# Mutating a minibinder against a Helicobacter pylori tetratricopeptide repeat protein

The target is a tetratricopeptide repeat protein from Helicobacter pylori.

Target sequence: MLGLCVDWGGVNGREPNPEELVDLGLKSMRLGNVSGKVEDFIRGRKYIEKACELNDGRGCYLLGEFHKSGGGTVKKDLKKAIQYYVKACELNEMFGCLSLVSNSQINKQKLFQYLSKACELNSGNGCRFLGDFYENGKYVKKDLRKAAQYYSKACKLGEQEVCEALKEK

Starting binder sequence: MTREEREAERVVRRAARRMRKWRLSPEERDRLLEWLLFKLFGSKNGLEAIRRLVKRYYPKVTNPKVKRLMQEALEFAERAERRR

Structure prediction before any mutation:
Amino acid sequence: MLGLCVDWGGVNGREPNPEELVDLGLKSMRLGNVSGKVEDFIRGRKYIEKACELNDGRGCYLLGEFHKSGGGTVKKDLKKAIQYYVKACELNEMFGCLSLVSNSQINKQKLFQYLSKACELNSGNGCRFLGDFYENGKYVKKDLRKAAQYYSKACKLGEQEVCEALKEK
Amino acid sequence: MTREEREAERVVRRAARRMRKWRLSPEERDRLLEWLLFKLFGSKNGLEAIRRLVKRYYPKVTNPKVKRLMQEALEFAERAERRR
């Protein structure tokens, strides 16, 4: 039995919350860059994995980055990276959504499926990016009516910047 | 300018463009900076980019957690540079 399973980086066995897990992950990765030791990178990744398991969108986005690059301790796996970005976007993590919309290798039909599901799950950022596509005619025929509908939902879900833009119209 | 310095300038310029294109709020900008720094920790060519991002954005960051991360990233870059 190894002592590493007893302590998630806190004293006295208190389990860190998802935000603390992300912070511990970043600290462990920084230590790995200083030490050169593989175990520091593995510990950092495991903190991020736990954060994503606890539905932290930042954790899911970062885990996607690990699989995209194939750096350090994981084999490059673009399919897994996309799956983690999808989960991050569904959790309303803006950069999960941004990673999907910025990925030239994702099929357009799949991209709309991912963003549509995120919006259905009340990800304001999922709705925001769909609105952007219809407003600008990117990957779809320009449709200002649909753009306004998606922006309205994003606004109601708390995307304040979208609310301000709607008022100006 | 060295090749590393040019690459760092491109990272900063790309970040600034993303902030403008997607009209990121100060809070969203701080989150972008947080993840850029995390990504650069794992990059062998990230040291100069870390310095430039911290120099340009540290005075503008309002989130205390992100400020602390920027300080740690700069310290890391300085230590890594001395070990070269």

All structures and binding effects described here are computed predictions, and none has been measured in an experiment.

## R79D

R79D leaves predicted binding about the same. It reverses a charge on the binder's fourth helix, where neither arginine nor aspartate keeps a steady contact with the target. Elsewhere, binder Trp22 loses a backbone hydrogen bond to target Arg128 at no evident cost. The starting binder remains the parent sequence.

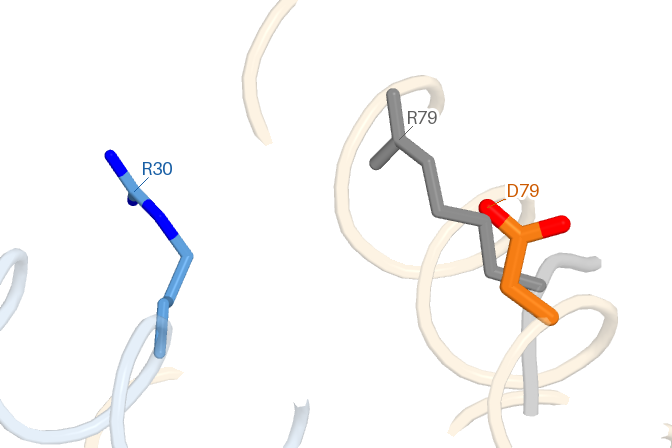
R79D is shown with target Arg30, with the old side chain in gray, the new one in orange and the target in blue. Each close-up shows one of several predicted models, with close polar atoms joined by dashes; the discussion ignores those that don't recur across predictions.

## W22Y and K39F

Together, W22Y and K39F have a neutral predicted effect. On the binder's first helix, Tyr22 still touches target Leu98 but trades Phe129 and Asp132 for Val101 and Ser102. On the second helix, Phe39 replaces a salt bridge to target Glu65 with packing against Glu65 and Phe66. The binder shifts, perhaps balancing gains against losses, and neither mutation is kept.

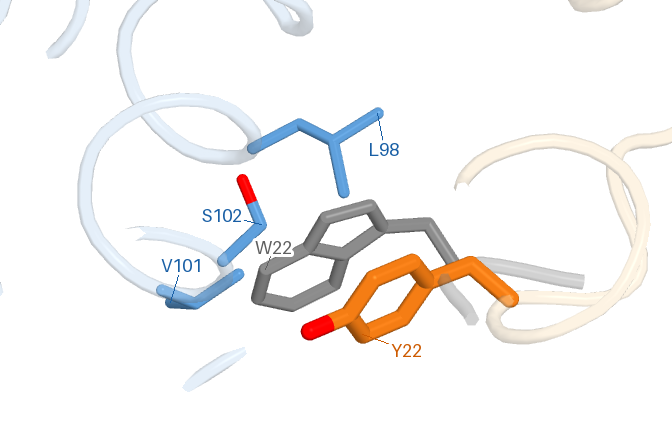
W22Y is shown with target Leu98, Val101 and Ser102, with the old binder laid onto the new pose.

## F38V and F41Y

The design carrying F38V and F41Y is predicted to bind better. Both sites lie on the second helix. Binder Phe38 rests against target Leu26, Met29, Leu62 and Phe66, whereas the smaller valine only grazes the surface. Tyr41 preserves phenylalanine's contact with target Arg30 and its backbone hydrogen bond to Asn33.

Binder Leu24 also gains contact with target Phe95. Less bulk at position 38 may let the binder settle more comfortably, but neither mutation can be credited alone. Both enter the parent sequence.

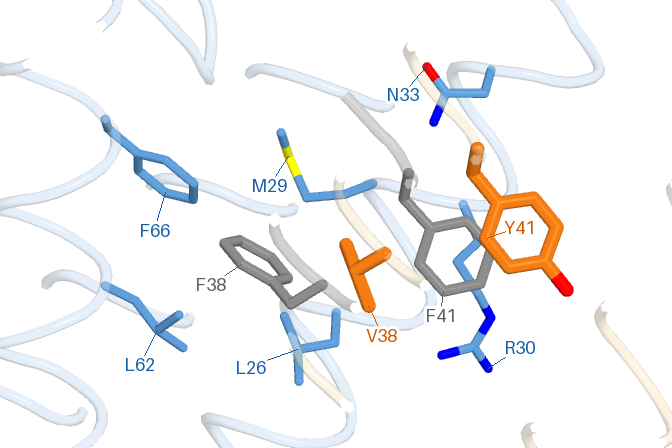
F38V and F41Y are shown with target Leu26, Met29, Arg30, Asn33, Leu62 and Phe66.

## L32M

By the score, L32M is level with the parent sequence. Leucine and methionine both lean on target Phe95 from the second helix, so one medium-sized hydrophobic side chain seems to stand in for the other. Leucine stays.

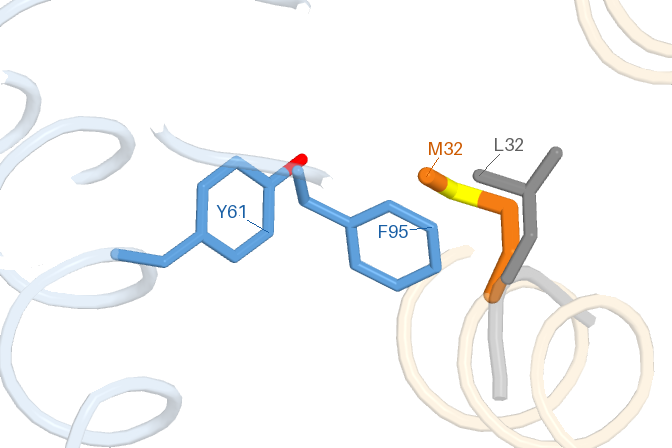
L32M is shown with target Tyr61 and Phe95.

## L32F

The predicted effect of L32F is positive. The partner is still target Phe95, but it now meets another aromatic ring, which plausibly offers a broader, more rigid surface than leucine or methionine. Binder Trp22 also gains a hydrogen bond to target Ser102. Phe32 is carried forward.

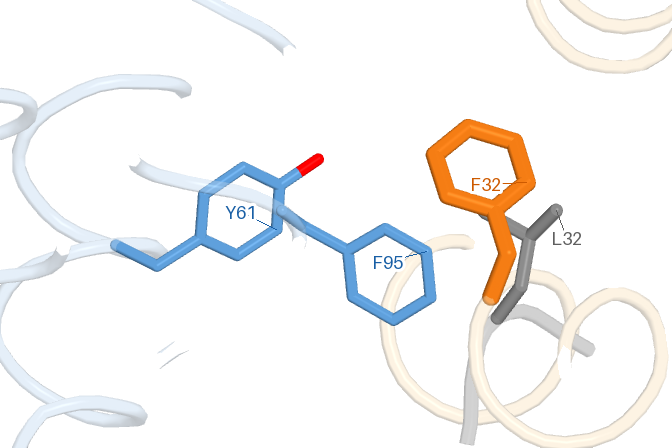
L32F is shown with target Tyr61 and Phe95.

## W22Y and W35H

With W22Y and W35H, the binder is predicted to bind worse. Trp35, on the second helix, spans target Val22, Arg58, Tyr61, Leu62 and Phe95, while histidine here reaches only Tyr61 and Phe95. Binder Tyr22 gives up tryptophan's contact with target Phe95 and its hydrogen bond to Ser102.

The pose moves, and new salt bridges elsewhere apparently fail to make up for the thinner packing. Either mutation could be responsible, and both are dropped.

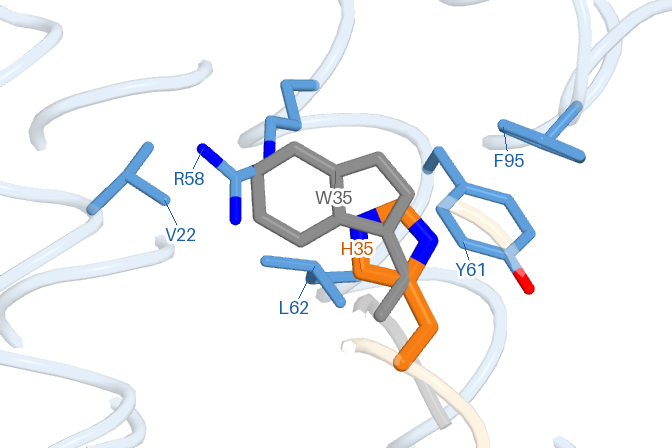
W35H is shown with target Val22, Arg58, Tyr61, Leu62 and Phe95.

## G42H and F76I

Combining G42H with F76I gives a design that is far inferior by the score. Binder Gly42, on the second helix, forms a hydrogen bond from its backbone to that of target Gly72. Histidine loses this bond and touches the target's Phe41 in a shifted pose. On the fourth helix, binder Phe76 covers target Arg30, Asn33 and Val34, but isoleucine retains only Val34. Both losses may contribute, and the parent sequence stands.

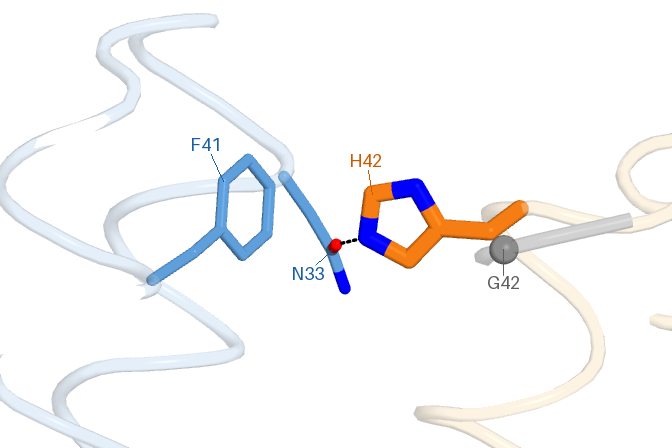
G42H is shown with target Asn33 and Phe41, with the old binder laid onto the new pose.

## F76D

F76D has a negative predicted effect. The short, charged aspartate makes no lasting contact with the target patch of Arg30, Asn33 and Val34. A ring can lie against valine and the hydrocarbon stretch of arginine, whereas a carboxylate generally prefers water. Phe76 is retained.

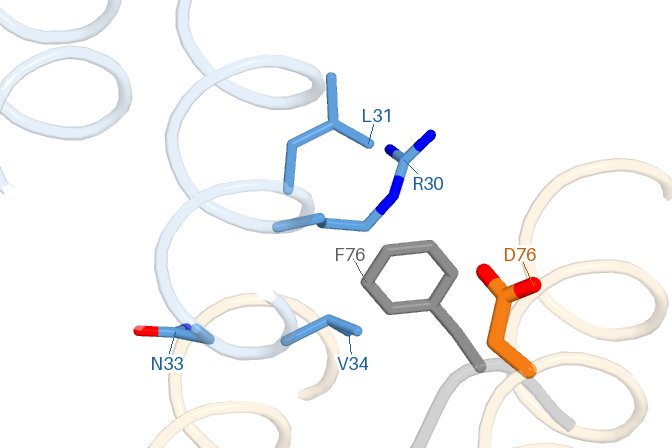
F76D is shown with target Arg30, Leu31, Asn33 and Val34.

## F76M

The F76M design is predicted to bind worse. Methionine still reaches target Arg30 and Val34 but misses Asn33. Hydrophobic character alone therefore seems insufficient, and the flat ring may simply fit this patch better. The parent sequence keeps phenylalanine.

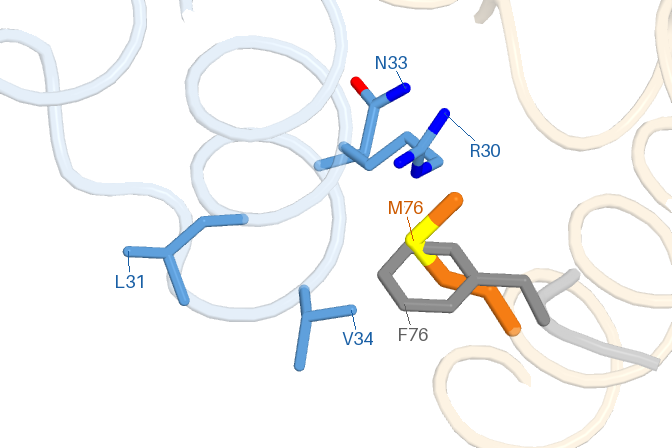
F76M is shown with target Arg30, Leu31, Asn33 and Val34.

## W22Y and Y41R

For W22Y with Y41R, the predicted effect is strongly negative. Binder Tyr41 lies across target Leu26, Met29 and Arg30 and makes a backbone hydrogen bond to Asn33. Arginine gives all this up and puts a positive charge beside Arg30, which probably repels it. The binder also repositions, with Tyr22 touching target Leu98 and Phe129 but leaving Phe95 and Ser102. The two effects cannot be separated, and neither mutation is kept.

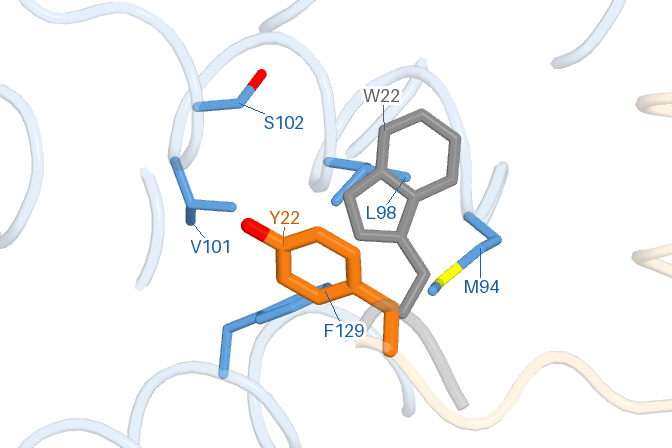
W22Y is shown with target Met94, Leu98, Val101, Ser102 and Phe129, with the old binder laid onto the new pose.

## S25R and Y41F

S25R and Y41F together are predicted to bind about as well as the parent sequence. In the loop after the first helix, Arg25 reaches target Glu161, where serine has no steady partner. Binder Phe41 keeps its contact with target Arg30 and the backbone bond to Asn33, exchanging Leu26 and Met29 for Val34 as the pose shifts. This suggests that the ring matters more than tyrosine's hydroxyl. The parent sequence is unchanged.

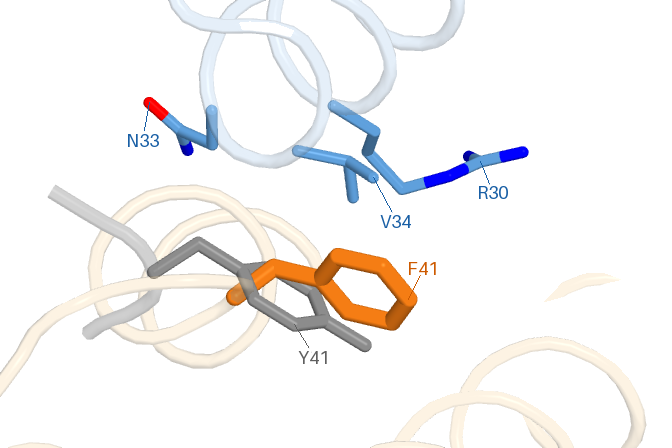
Y41F is shown with target Arg30, Asn33 and Val34, with the old binder laid onto the new pose.

## W35E and L40F

The pairing of W35E and L40F is predicted to bind much worse. Binder Glu35 forms a salt bridge with target Arg58 and still touches Tyr61 and Leu62, but loses Val22 and Phe95. A salt bridge may not repay the cost of placing a charge among such hydrophobic neighbors. Binder position 40, on the same helix, has no stable target contact with either side chain, though an indirect effect is possible. Both mutations are discarded.

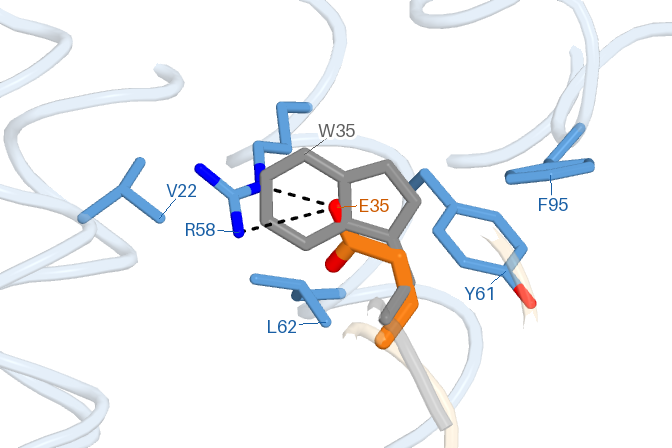
W35E is shown with target Val22, Arg58, Tyr61, Leu62 and Phe95.

## V38M and G42T

V38M plus G42T is far inferior by the score. Both add packing: Met38 reaches target Leu26 as well as Leu62, and Thr42 meets target Met29, Phe41 and Phe66. However, the backbone hydrogen bond to target Gly72 disappears. Threonine's branch near the backbone, or the extra bulk of methionine, may hold the helix out of position. Neither is carried forward.

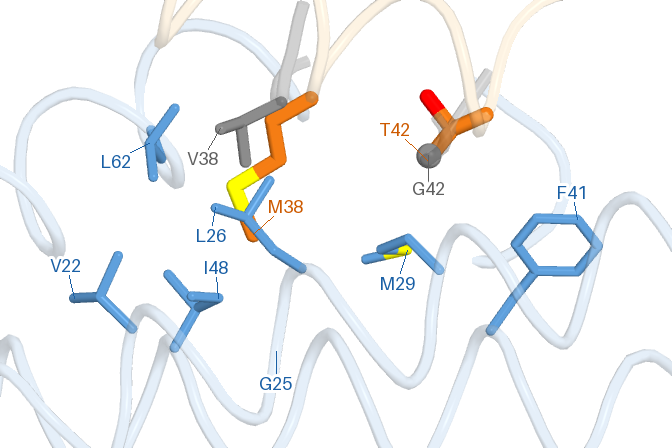
G42T and V38M are shown with target residues including Leu26, Met29, Phe41 and Leu62.

## W35H and G42E

The design with W35H and G42E is predicted to bind much better. Binder Glu42 lies against target Met29, Phe66 and Gly71 while preserving the backbone bond to Gly72. Its flexible stem may supply packing without disturbing that bond. His35 here holds target Arg58, Tyr61, Leu62 and Phe95, most of tryptophan's footprint, and binder Lys39 gains a hydrogen bond to target Ser69.

Since W35H fares worse alongside W22Y, the accompanying mutation evidently matters, and the gain belongs to the pair. Both join the parent sequence.

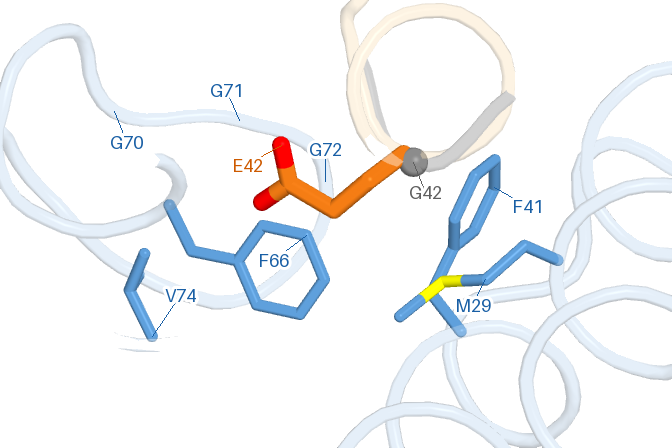
G42E is shown with target Met29, Phe41, Phe66, Gly70, Gly71, Gly72 and Val74.

## K39F

On its own, K39F has a strongly negative predicted effect. Phenylalanine maintains contact with target Glu65 and Phe66 and touches Ser69, but its ring cannot replace lysine's hydrogen bond there. Nearby, binder His35 loses target Leu62, and binder Glu42 loses its backbone bond to target Gly72. The rigid ring may be hard to accommodate one helical turn from Glu42. Lys39 stays.

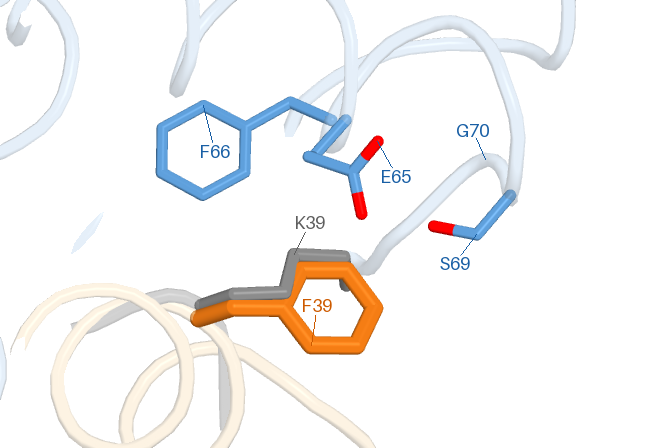
K39F is shown with target Glu65, Phe66, Ser69 and Gly70.

## K39F and E42G

When K39F comes with E42G, predicted binding is about equal to that of the parent sequence. Phe39 again touches target Glu65, Phe66 and Ser69. Gly42 lacks glutamate's side-chain packing but does make the backbone bond to target Gly72.

Compared with K39F alone, restoring glycine removes a large penalty. The two positions appear coupled, perhaps because glycine leaves room for both the ring and the bond. The parent sequence keeps Lys39 and Glu42.

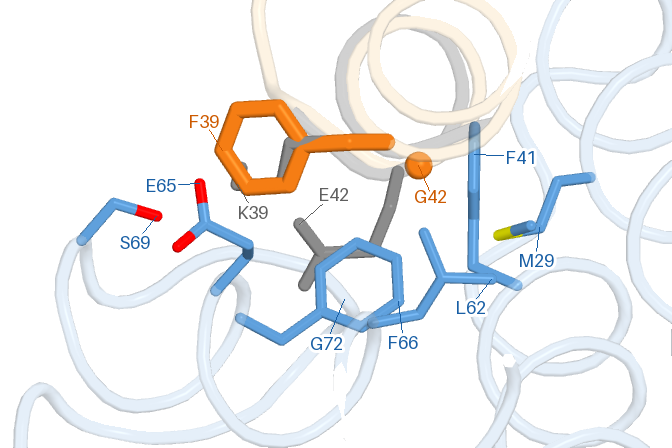
E42G and K39F are shown with target residues including Met29, Glu65, Phe66, Ser69 and Gly72.

## R18H and E28D

With R18H and E28D, the design is far inferior by the score. In the parent sequence, Arg18 on the first helix forms a hydrogen bond to target Tyr61 and a salt bridge to Glu65, while Glu28 on the second helix touches target Met94. Shorter side chains might fail to reach these partners, but the variant cannot be placed reliably on the target, so its contacts offer no explanation. Neither mutation is kept.

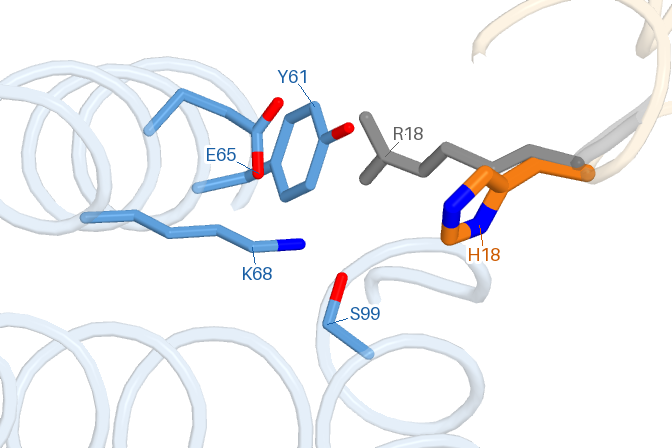
R18H is shown with target Tyr61, Glu65, Lys68 and Ser99, with the variant laid onto the parent's pose.

## The final sequence

The best design overall carries L32F, W35H, F38V, F41Y and G42E. It has a confidently modeled interface and is predicted to bind far better than the starting binder.

Final binder sequence: MTREEREAERVVRRAARRMRKWRLSPEERDRFLEHLLVKLYESKNGLEAIRRLVKRYYPKVTNPKVKRLMQEALEFAERAERRR

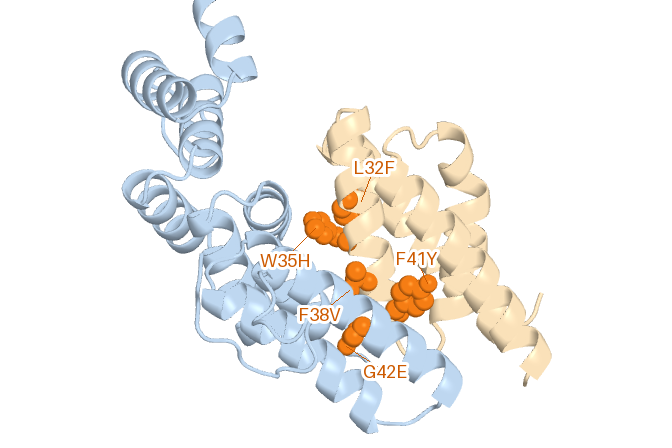
The whole final complex is shown with the target in pale blue, the binder in pale orange and side chains that differ from the start as orange spheres.

## What this target wants from a binder

The predictions favor an interface centered on the binder's second helix. At one end, binder Trp22, Leu24, Arg31, Phe32 and His35 gather around target Phe95, and an aromatic ring at position 32 does better than leucine or methionine. Further along, the favored combination is histidine at 35, a compact valine at 38, lysine at 39, an aromatic ring at 41 and glutamate at 42. Of these preferences, those at 35, 38, 41 and 42 rest on paired mutations.

The backbone hydrogen bond from binder position 42 to target Gly72 looks especially worth protecting, since every design that loses it is predicted to bind far worse. On the flanks, the models favor phenylalanine at binder position 76, against target Arg30 and Val34. They also show salt bridges from binder Arg18 to target Glu65, Arg31 to target Glu93, Lys65 to target Glu19 and Asp23, and Glu72 to target Arg30.

In the binder, the predictions argue against aspartate or methionine at 76 and against Phe39 alongside Glu42. Less directly, paired mutations caution against Tyr22, Glu35, Arg41, histidine or threonine at 42, and shortening positions 18 and 28 together.